A nanobody against a bacterial P-II nitrogen regulator

The site on this P-II family nitrogen regulator poses a problem of mixed chemistry. Helix, strand and loop meet here, placing greasy side chains beside charged ones and beside backbone groups that can hydrogen bond. A binder has to cover the nonpolar surface while compensating the polar groups it strips of water.

The target sequence is: MPLTQRKLVTIIAESALESLLVRDLKRLGVSGYTVADVRGEGARGKRKGDWDQNRTICLTSICQSPLAHAILDHLAATYFEDYAIVAYLSDVDVHRANKF

We start from a 113-residue nanobody: QVQLVESGGGLVQPGRSLRLSCAASGYNIDGILLAWYRQAPGKQRELVASIATPSNIRYADSVKGRFTISRDNGKNTVYLQMNSLKPEDTAVYYCNVGDSDYWGQGTQVTVSS

Backbone model:
């Protein structure tokens, strides 16, 4: 099977945002997404689930470039000023492009 | 079941205008990213314009200022207004919704003297 290039959208945010982010991605038209619990430290401060319920998630979706850019634009307009959130794009080669 | 029907293509002289339509059925386009692509002979399909919200619109550099994408959610239709057409705009134009596998059949636009 030939590989097809797509964008991987990666969003790192506090777990409290999960339901809002999933709703937004579904509304924009992603075909799928994955959520993982993660730990890390970044330039904007530390992100860990160290006390009670302060956990960080990594939300990912593989999609075509126009949708990937629309997601980042939406996140910037909606969340970046009020929440600690990081989002970026990567180029990926995938086997099942019609599934993403 | 999603169906996309593009229309509005044709043969026109440089400098003229065309309006492409893409009617969707079996799918509600409200809130979904909509896009127009084009493919010229011997070239890869390229993004022309996309619209997610009224404030989230993107254009290819080659068409900025000449083309306008819009949507009519009441008619479940996306449009591409193409002004000041150039021979380089000659291609088959396709619409697409979201990140789906559903593509329209395309409509031919030919810009020639």
């Amino acid at each position: 099977m030939p590989l097809t290039q797509r964008k991987l959208v990666t969003i790192i945010a506090e777990s409290a945002l999960e339901s809002l982010l999933v709703r937004d991605l579904k509304r924009l038209g992603v075909s799928g997404y994955t959520v993982a619990d993660v730990r890390g430290e970044g330039a904007r401060g530390k992100r860990k689930g160290d006390w009670d319920q302060n956990r960080t998630i990594c939300l990912t979706s593989i999609c075509q470039s126009p949708l990937a850019h629309a997601i980042l634009d939406h996140l910037a307009a909606t969340y970046f000023e009020d929440y600690a959130i990081v989002a970026y794009l990567s180029d990926v080669d995938v086997h099942r492009a019609n599934k993403f | 079941q999603v169906q996309l029907v593009e229309s509005g293509g044709g043969l026109v002289q440089p400098g003229r205008s065309l309006r492409l339509s893409c009617a969707a059925s079996g799918y509600n386009i409200d809130g979904i990213l909509l896009a127009w692509y084009r493919q010229a002979p011997g070239k890869q399909r390229e993004l022309v314009a996309s619209i997610a919200t009224p404030s989230n619109i993107r254009y290819a550099d080659s068409v900025k200022g000449r083309f306008t994408i819009s949507r009519d959610n009441g008619k479940n239709t996306v449009y591409l207004q193409m002004n000041s057409l150039k021979p380089e705009d000659t291609a088959v134009y396709y619409c697409n919704v979201g990140d789906s596998d559903y593509w329209g059949q395309g409509t031919q636009v030919t810009v020639s003297s």

Every structure and outcome here is computed by a prediction model, and none is confirmed by experiment. Residues are numbered sequentially along each chain, with no antibody numbering scheme. Each variant carries one swap in the binder and is compared with the template, the best design so far. Our first template is the starting design, which the model cannot place reliably on the target.

1. We begin with Arg58Met in CDR2, where the arginine has no contacts we can trust. The swap is predicted to be deleterious. The variant has no reliable placement either, so although we know a positive charge is gone, we cannot tie the result to a contact.

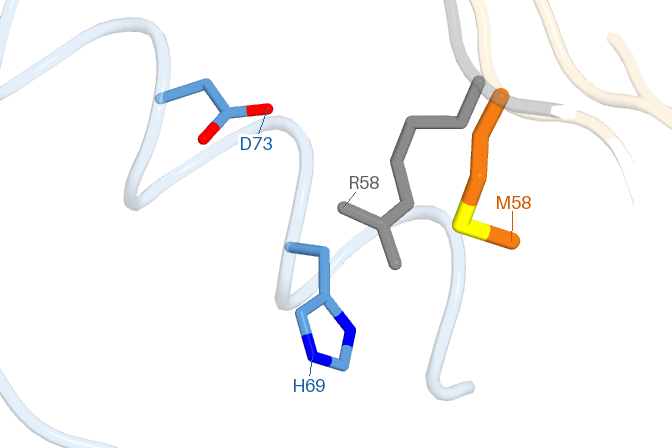
Arg58Met is shown near target His69 and Asp73, with the old side chain gray, the new one orange and target residues blue. Only one of the repeated predictions is pictured each time, with dashes for its possible hydrogen bonds; the text follows the consensus of the predictions, so the two can differ.

2. Ile32Trp puts a large indole in CDR1, replacing an isoleucine with no established partner. This is expected to hurt. The binding mode stays unresolved, leaving no structural explanation.

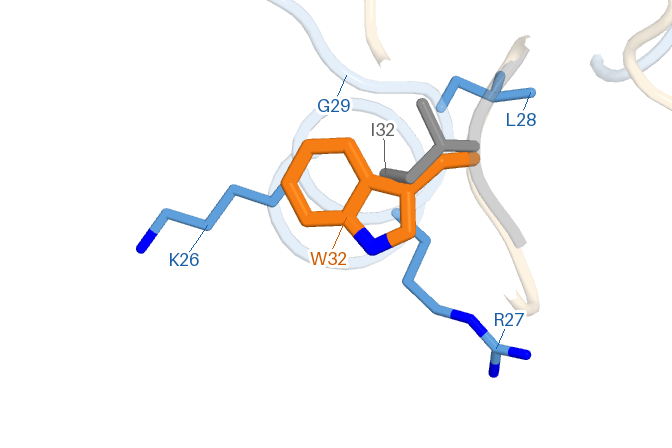
Ile32Trp is shown with target Lys26, Arg27, Leu28 and Gly29.

3. Next door, Leu33Ala trims a CDR1 leucine, whose contacts are also unknown, to a methyl group. The change is computed to be unfavorable. Lost nonpolar surface could be the reason, but the complex remains too uncertain to show it.

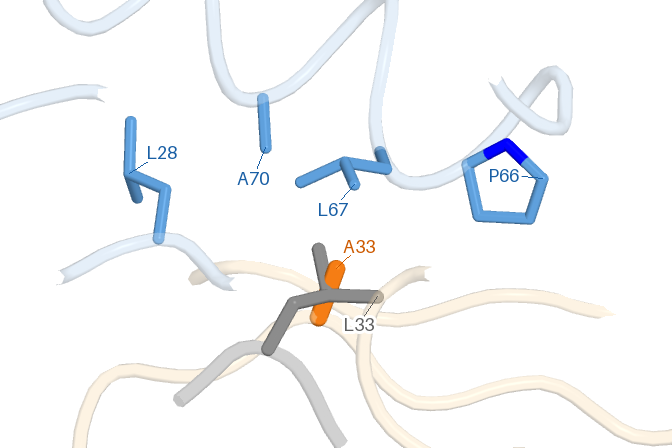
Leu33Ala is shown with target Leu28, Pro66, Leu67 and Ala70.

4. In CDR3, Asp99Leu exchanges an acid with no assignable contacts for a hydrocarbon of similar size. We get a variant that is predicted to be deleterious, again with no dependable pose. Leucine's side chain cannot hydrogen bond, which may matter here.

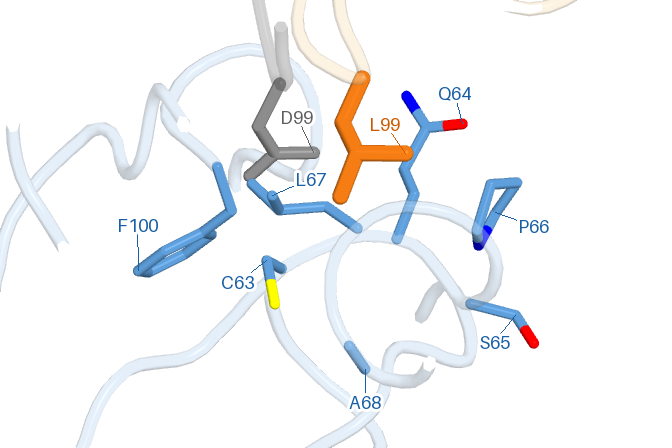
Asp99Leu is shown with target Cys63 through Ala68 and Phe100.

5. Leu33Tyr replaces the CDR1 leucine, still without known partners, with a phenol ring. This swap is expected to hurt. The model settles on no binding mode, so we cannot tell whether the ring or its hydroxyl is responsible.

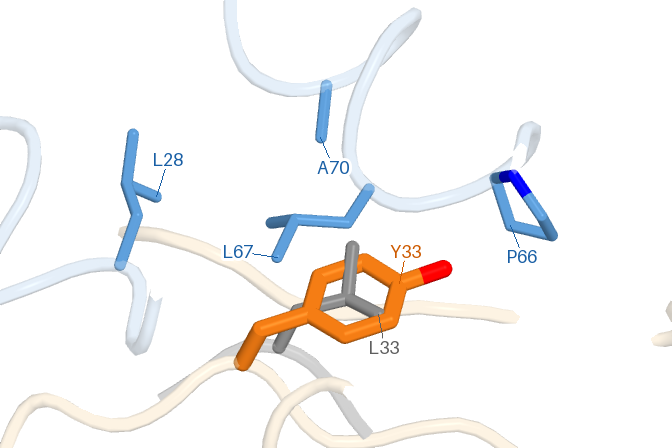
Leu33Tyr is shown with target Leu28, Pro66, Leu67 and Ala70.

6. Gly31Lys adds a long, positive side chain to CDR1, at a glycine with no defined contacts. The result is computed to be unfavorable, and placement remains uncertain. Losing glycine's backbone freedom is one possible cost. The starting design is still our template.

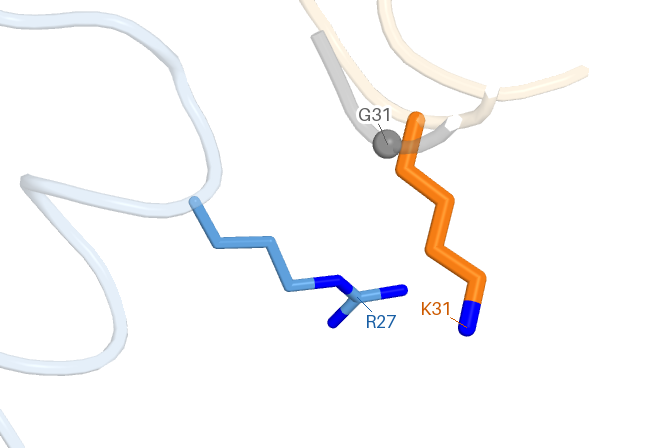
Gly31Lys is shown with target Arg27.

7. Thr53Ser removes a methyl group from a CDR2 threonine whose position against the target is unresolved. The swap is predicted to be beneficial. We now have a pose clear enough to read, yet Ser53 makes no consistent contact with the target. The effect is presumably indirect, perhaps through the shape of the loop. This variant becomes the template.

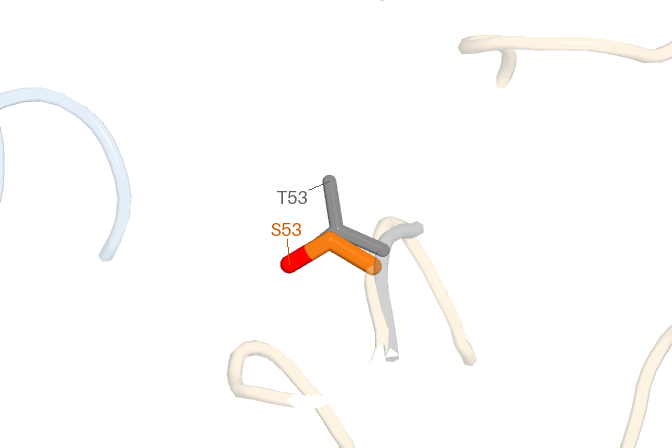
Thr53Ser is shown with no target residue near enough to draw.

8. Now consider Leu33Phe. In this template the leucine rests against target Pro66 and Leu67, and its backbone hydrogen bonds to that of target Leu28. Phenylalanine is expected to help. It keeps those interactions and extends its packing to target Leu28 and Ala70, so the ring probably covers this nonpolar patch more fully. Alanine would cover less, and tyrosine brings a hydroxyl that may be costly to bury, though both were tried before Ser53 was present. We carry Phe33 forward.

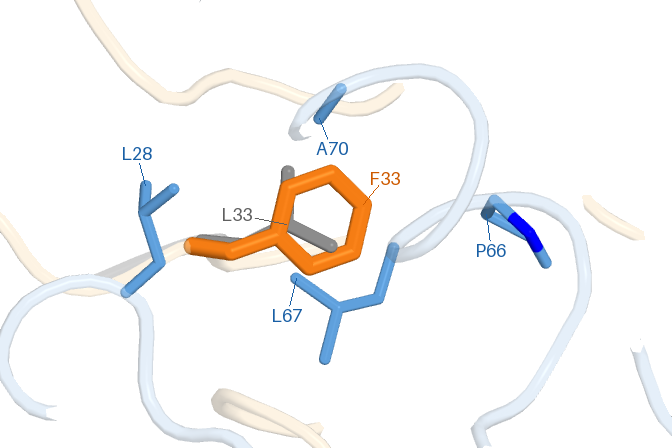
Leu33Phe is shown with target Leu28, Pro66, Leu67 and Ala70.

9. Asp30Tyr changes a CDR1 aspartate that has no persistent partner on the target. The swap is computed to be strongly unfavorable, and the model can no longer place the binder reliably. Contacts do not explain this; the aspartate may support the loop or contribute through its charge.

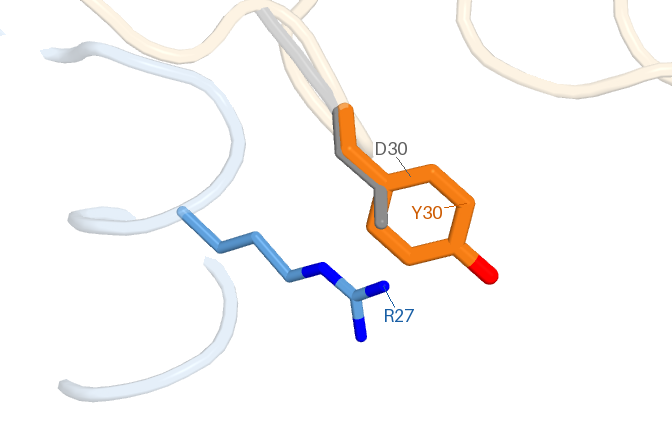
Asp30Tyr, laid onto the template's pose, is shown with target Arg27.

10. Asn56Ser shortens a CDR2 residue that packs against target Ala70 and hydrogen bonds to its backbone. It is predicted to be deleterious. Serine only grazes target Ala70 and Asp73, and the hydrogen bond is gone. The likely reason is reach: serine is polar too, but shorter than asparagine.

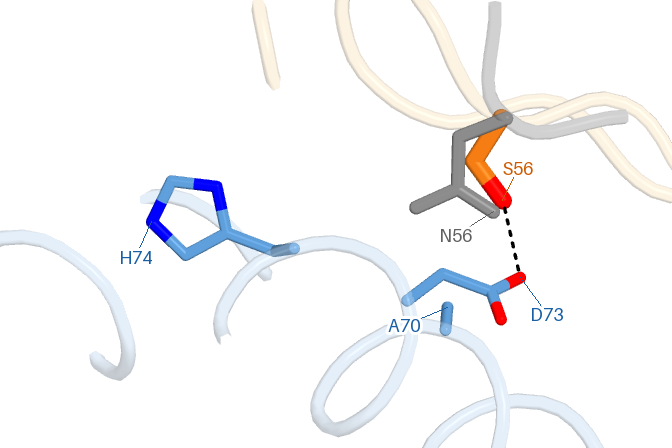
Asn56Ser is shown with target Ala70, Asp73 and His74.

11. Asp99Asn turns the CDR3 acid into an amide. The aspartate hydrogen bonds to target Ser31 and the backbone of Gln64, lies against Val30 and Cys63, and pairs backbone to backbone with Gly29. The swap is expected to hurt. Asparagine retains the hydrogen bonds and the Cys63 contact, trades target Val30 for Leu67, and adds a bond to the backbone of target Phe100. With so much preserved, the contacts give no clear reason. The negative charge, which leucine also lacks, may be what matters.

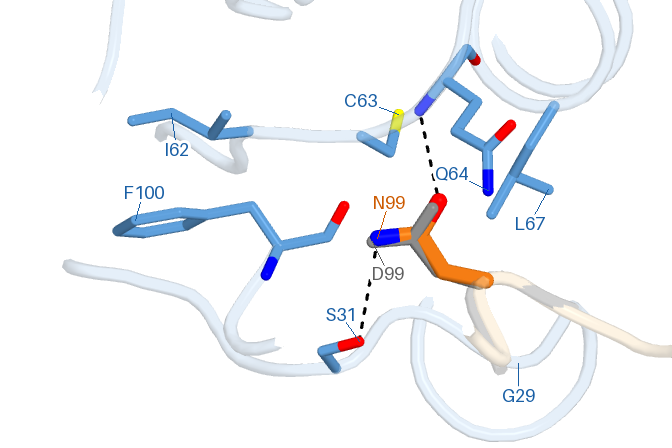
Asp99Asn is shown with target Gly29, Ser31, Ile62, Cys63, Gln64, Leu67 and Phe100.

12. Arg58Pro replaces an arginine that now lies against target His69 and forms a salt bridge with Asp73. Proline is predicted to be severely deleterious, and the pose becomes unreliable. Like methionine, it cannot make the salt bridge. It also restricts the backbone and removes an amide hydrogen, which may add to the damage.

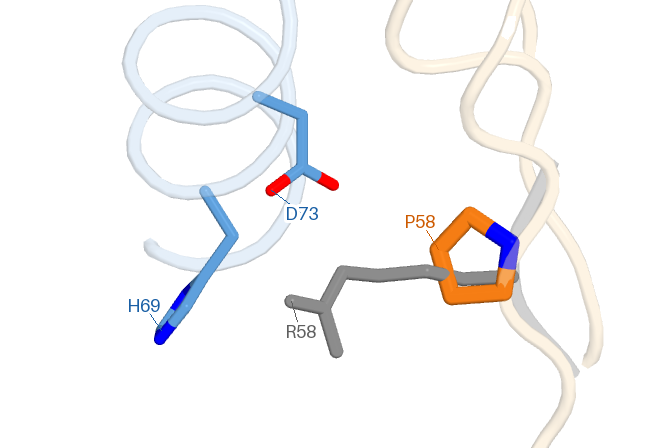
Arg58Pro, laid onto the template's pose, is shown with target His69 and Asp73.

13. Gly98Glu adds an acidic side chain in CDR3, where glycine just brushes target Leu28, Gly29 and Leu67. This is expected to hurt badly. No trustworthy binding mode survives. Glycine's light contact may mean that the backbone passes too close to the target to leave room for a side chain.

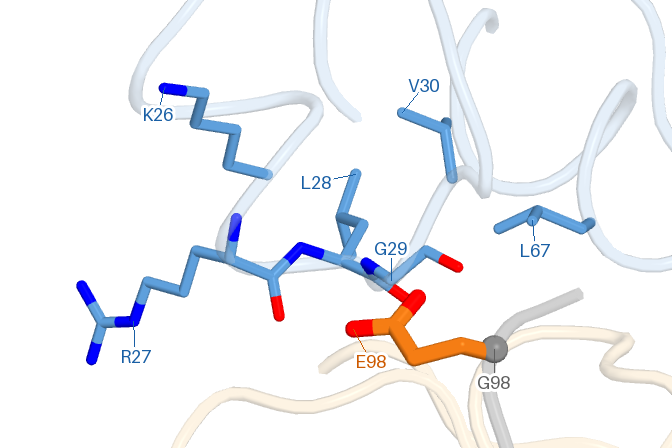
Gly98Glu, laid onto the template's pose, is shown with target Lys26 through Val30 and Leu67.

14. Asp99Trp puts an indole in place of the aspartate that bonds to target Gly29, Ser31 and Gln64 and touches Val30 and Cys63. The outcome is computed to be highly unfavorable, and the binder loses its defined placement. Tryptophan lacks the charge, as leucine and asparagine do, and is probably also too bulky for this polar network.

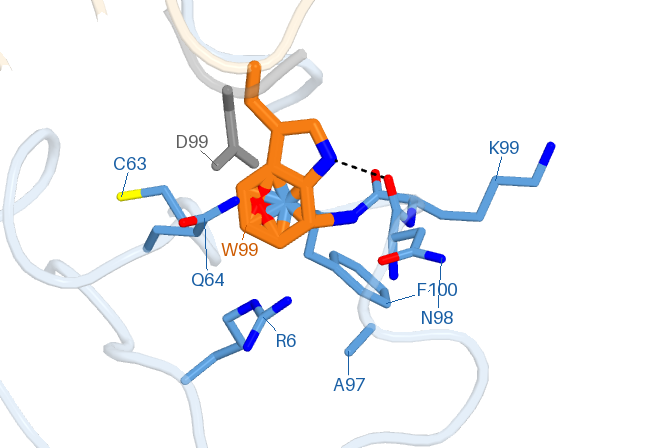
Asp99Trp is shown with target Arg6, Cys63, Gln64 and Ala97 through Phe100.

15. Leu34Val shortens a CDR1 residue that makes no regular contact with the target. The swap is predicted to be beneficial. Valine makes none either, so the interface offers no direct explanation. This beta-branched residue suits extended backbone and might steady neighboring Phe33. Val34 joins the template.

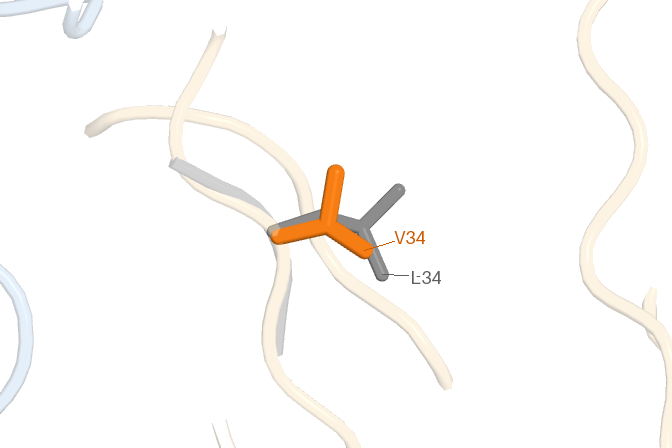
Leu34Val is shown with no target residue near enough to draw.

16. Asp101Gln replaces a CDR3 aspartate that forms a salt bridge with target Arg96. Here the change is predicted to be neutral. Glutamine instead hydrogen bonds to the backbone of target Ala97 and packs against Asn98, while binder Asp99 loses touch with target Val30. The new interactions seem roughly to repay the old, and the template keeps Asp101.

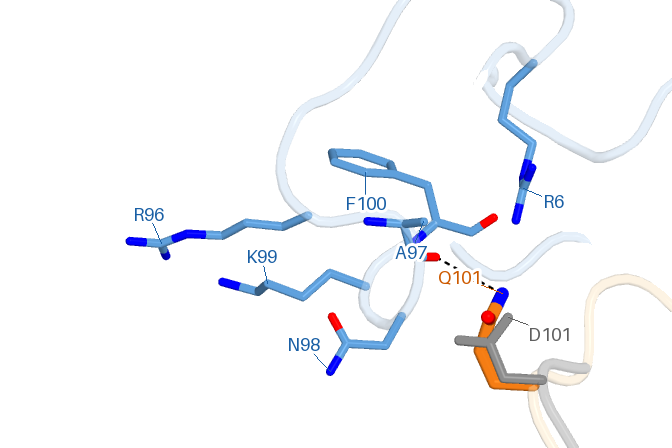
Asp101Gln is shown with target Arg6 and Arg96 through Phe100.

17. Gly98Arg places a long, basic side chain at the glycine that skims target Leu28, Gly29 and Leu67. It is computed to be strongly unfavorable. Arginine packs against target Gly29, but binder Ile32 loses its contact there, and binder Asp99 loses both its backbone bond to Gly29 and its packing on Val30. New interactions, from Asp99 to target Gln64 and from Asp101 to target Arg6, do not compensate. Since either charge fares badly at position 98, the likely problem is lack of room, or a need for glycine's flexibility.

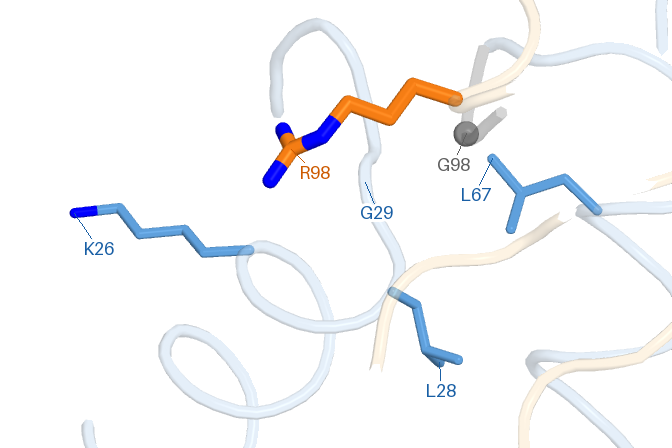
Gly98Arg is shown with target Lys26, Leu28, Gly29 and Leu67.

The best design is variant 15, which combines Thr53Ser, Leu33Phe and Leu34Val. It is predicted to be far better than the start, although confidence in its interface is only moderate.

Its sequence is: QVQLVESGGGLVQPGRSLRLSCAASGYNIDGIFVAWYRQAPGKQRELVASIASPSNIRYADSVKGRFTISRDNGKNTVYLQMNSLKPEDTAVYYCNVGDSDYWGQGTQVTVSS

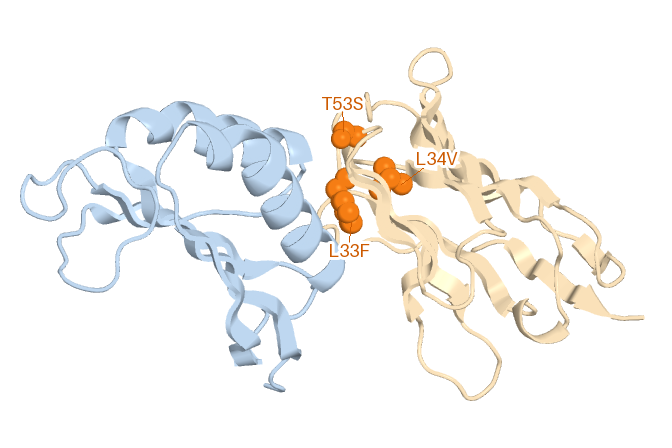
The whole final complex is shown with the target pale blue, the binder pale orange and the side chains that differ from the start as orange spheres.

So what does this target want? The predictions favor a nonpolar center with well-matched polar groups around it. At binder position 33 they favor phenylalanine, covering target Leu28, Pro66, Leu67 and Ala70. Binder Ile32 rests on target Gly29, and framework Tyr37 and Leu47 pack on target Pro66, though those framework positions are untested. In CDR2 the predictions favor asparagine at 56, long enough to reach the backbone of target Ala70, and arginine at 58, opposite target Asp73. In CDR3 they favor glycine at 98 and aspartate at 99, which links target Gly29, Ser31 and Gln64. Position 101 accepts either aspartate or glutamine.

Away from direct contact, the predictions favor the smaller Ser53 and Val34, and keeping Asp30. With less certainty, since no reliable pose backs those comparisons, they disfavor lysine at 31, tryptophan at 32, and alanine or tyrosine at 33. The changes they most clearly advise against are a long side chain at 98, a bulky ring at 99 or 30, and proline at 58.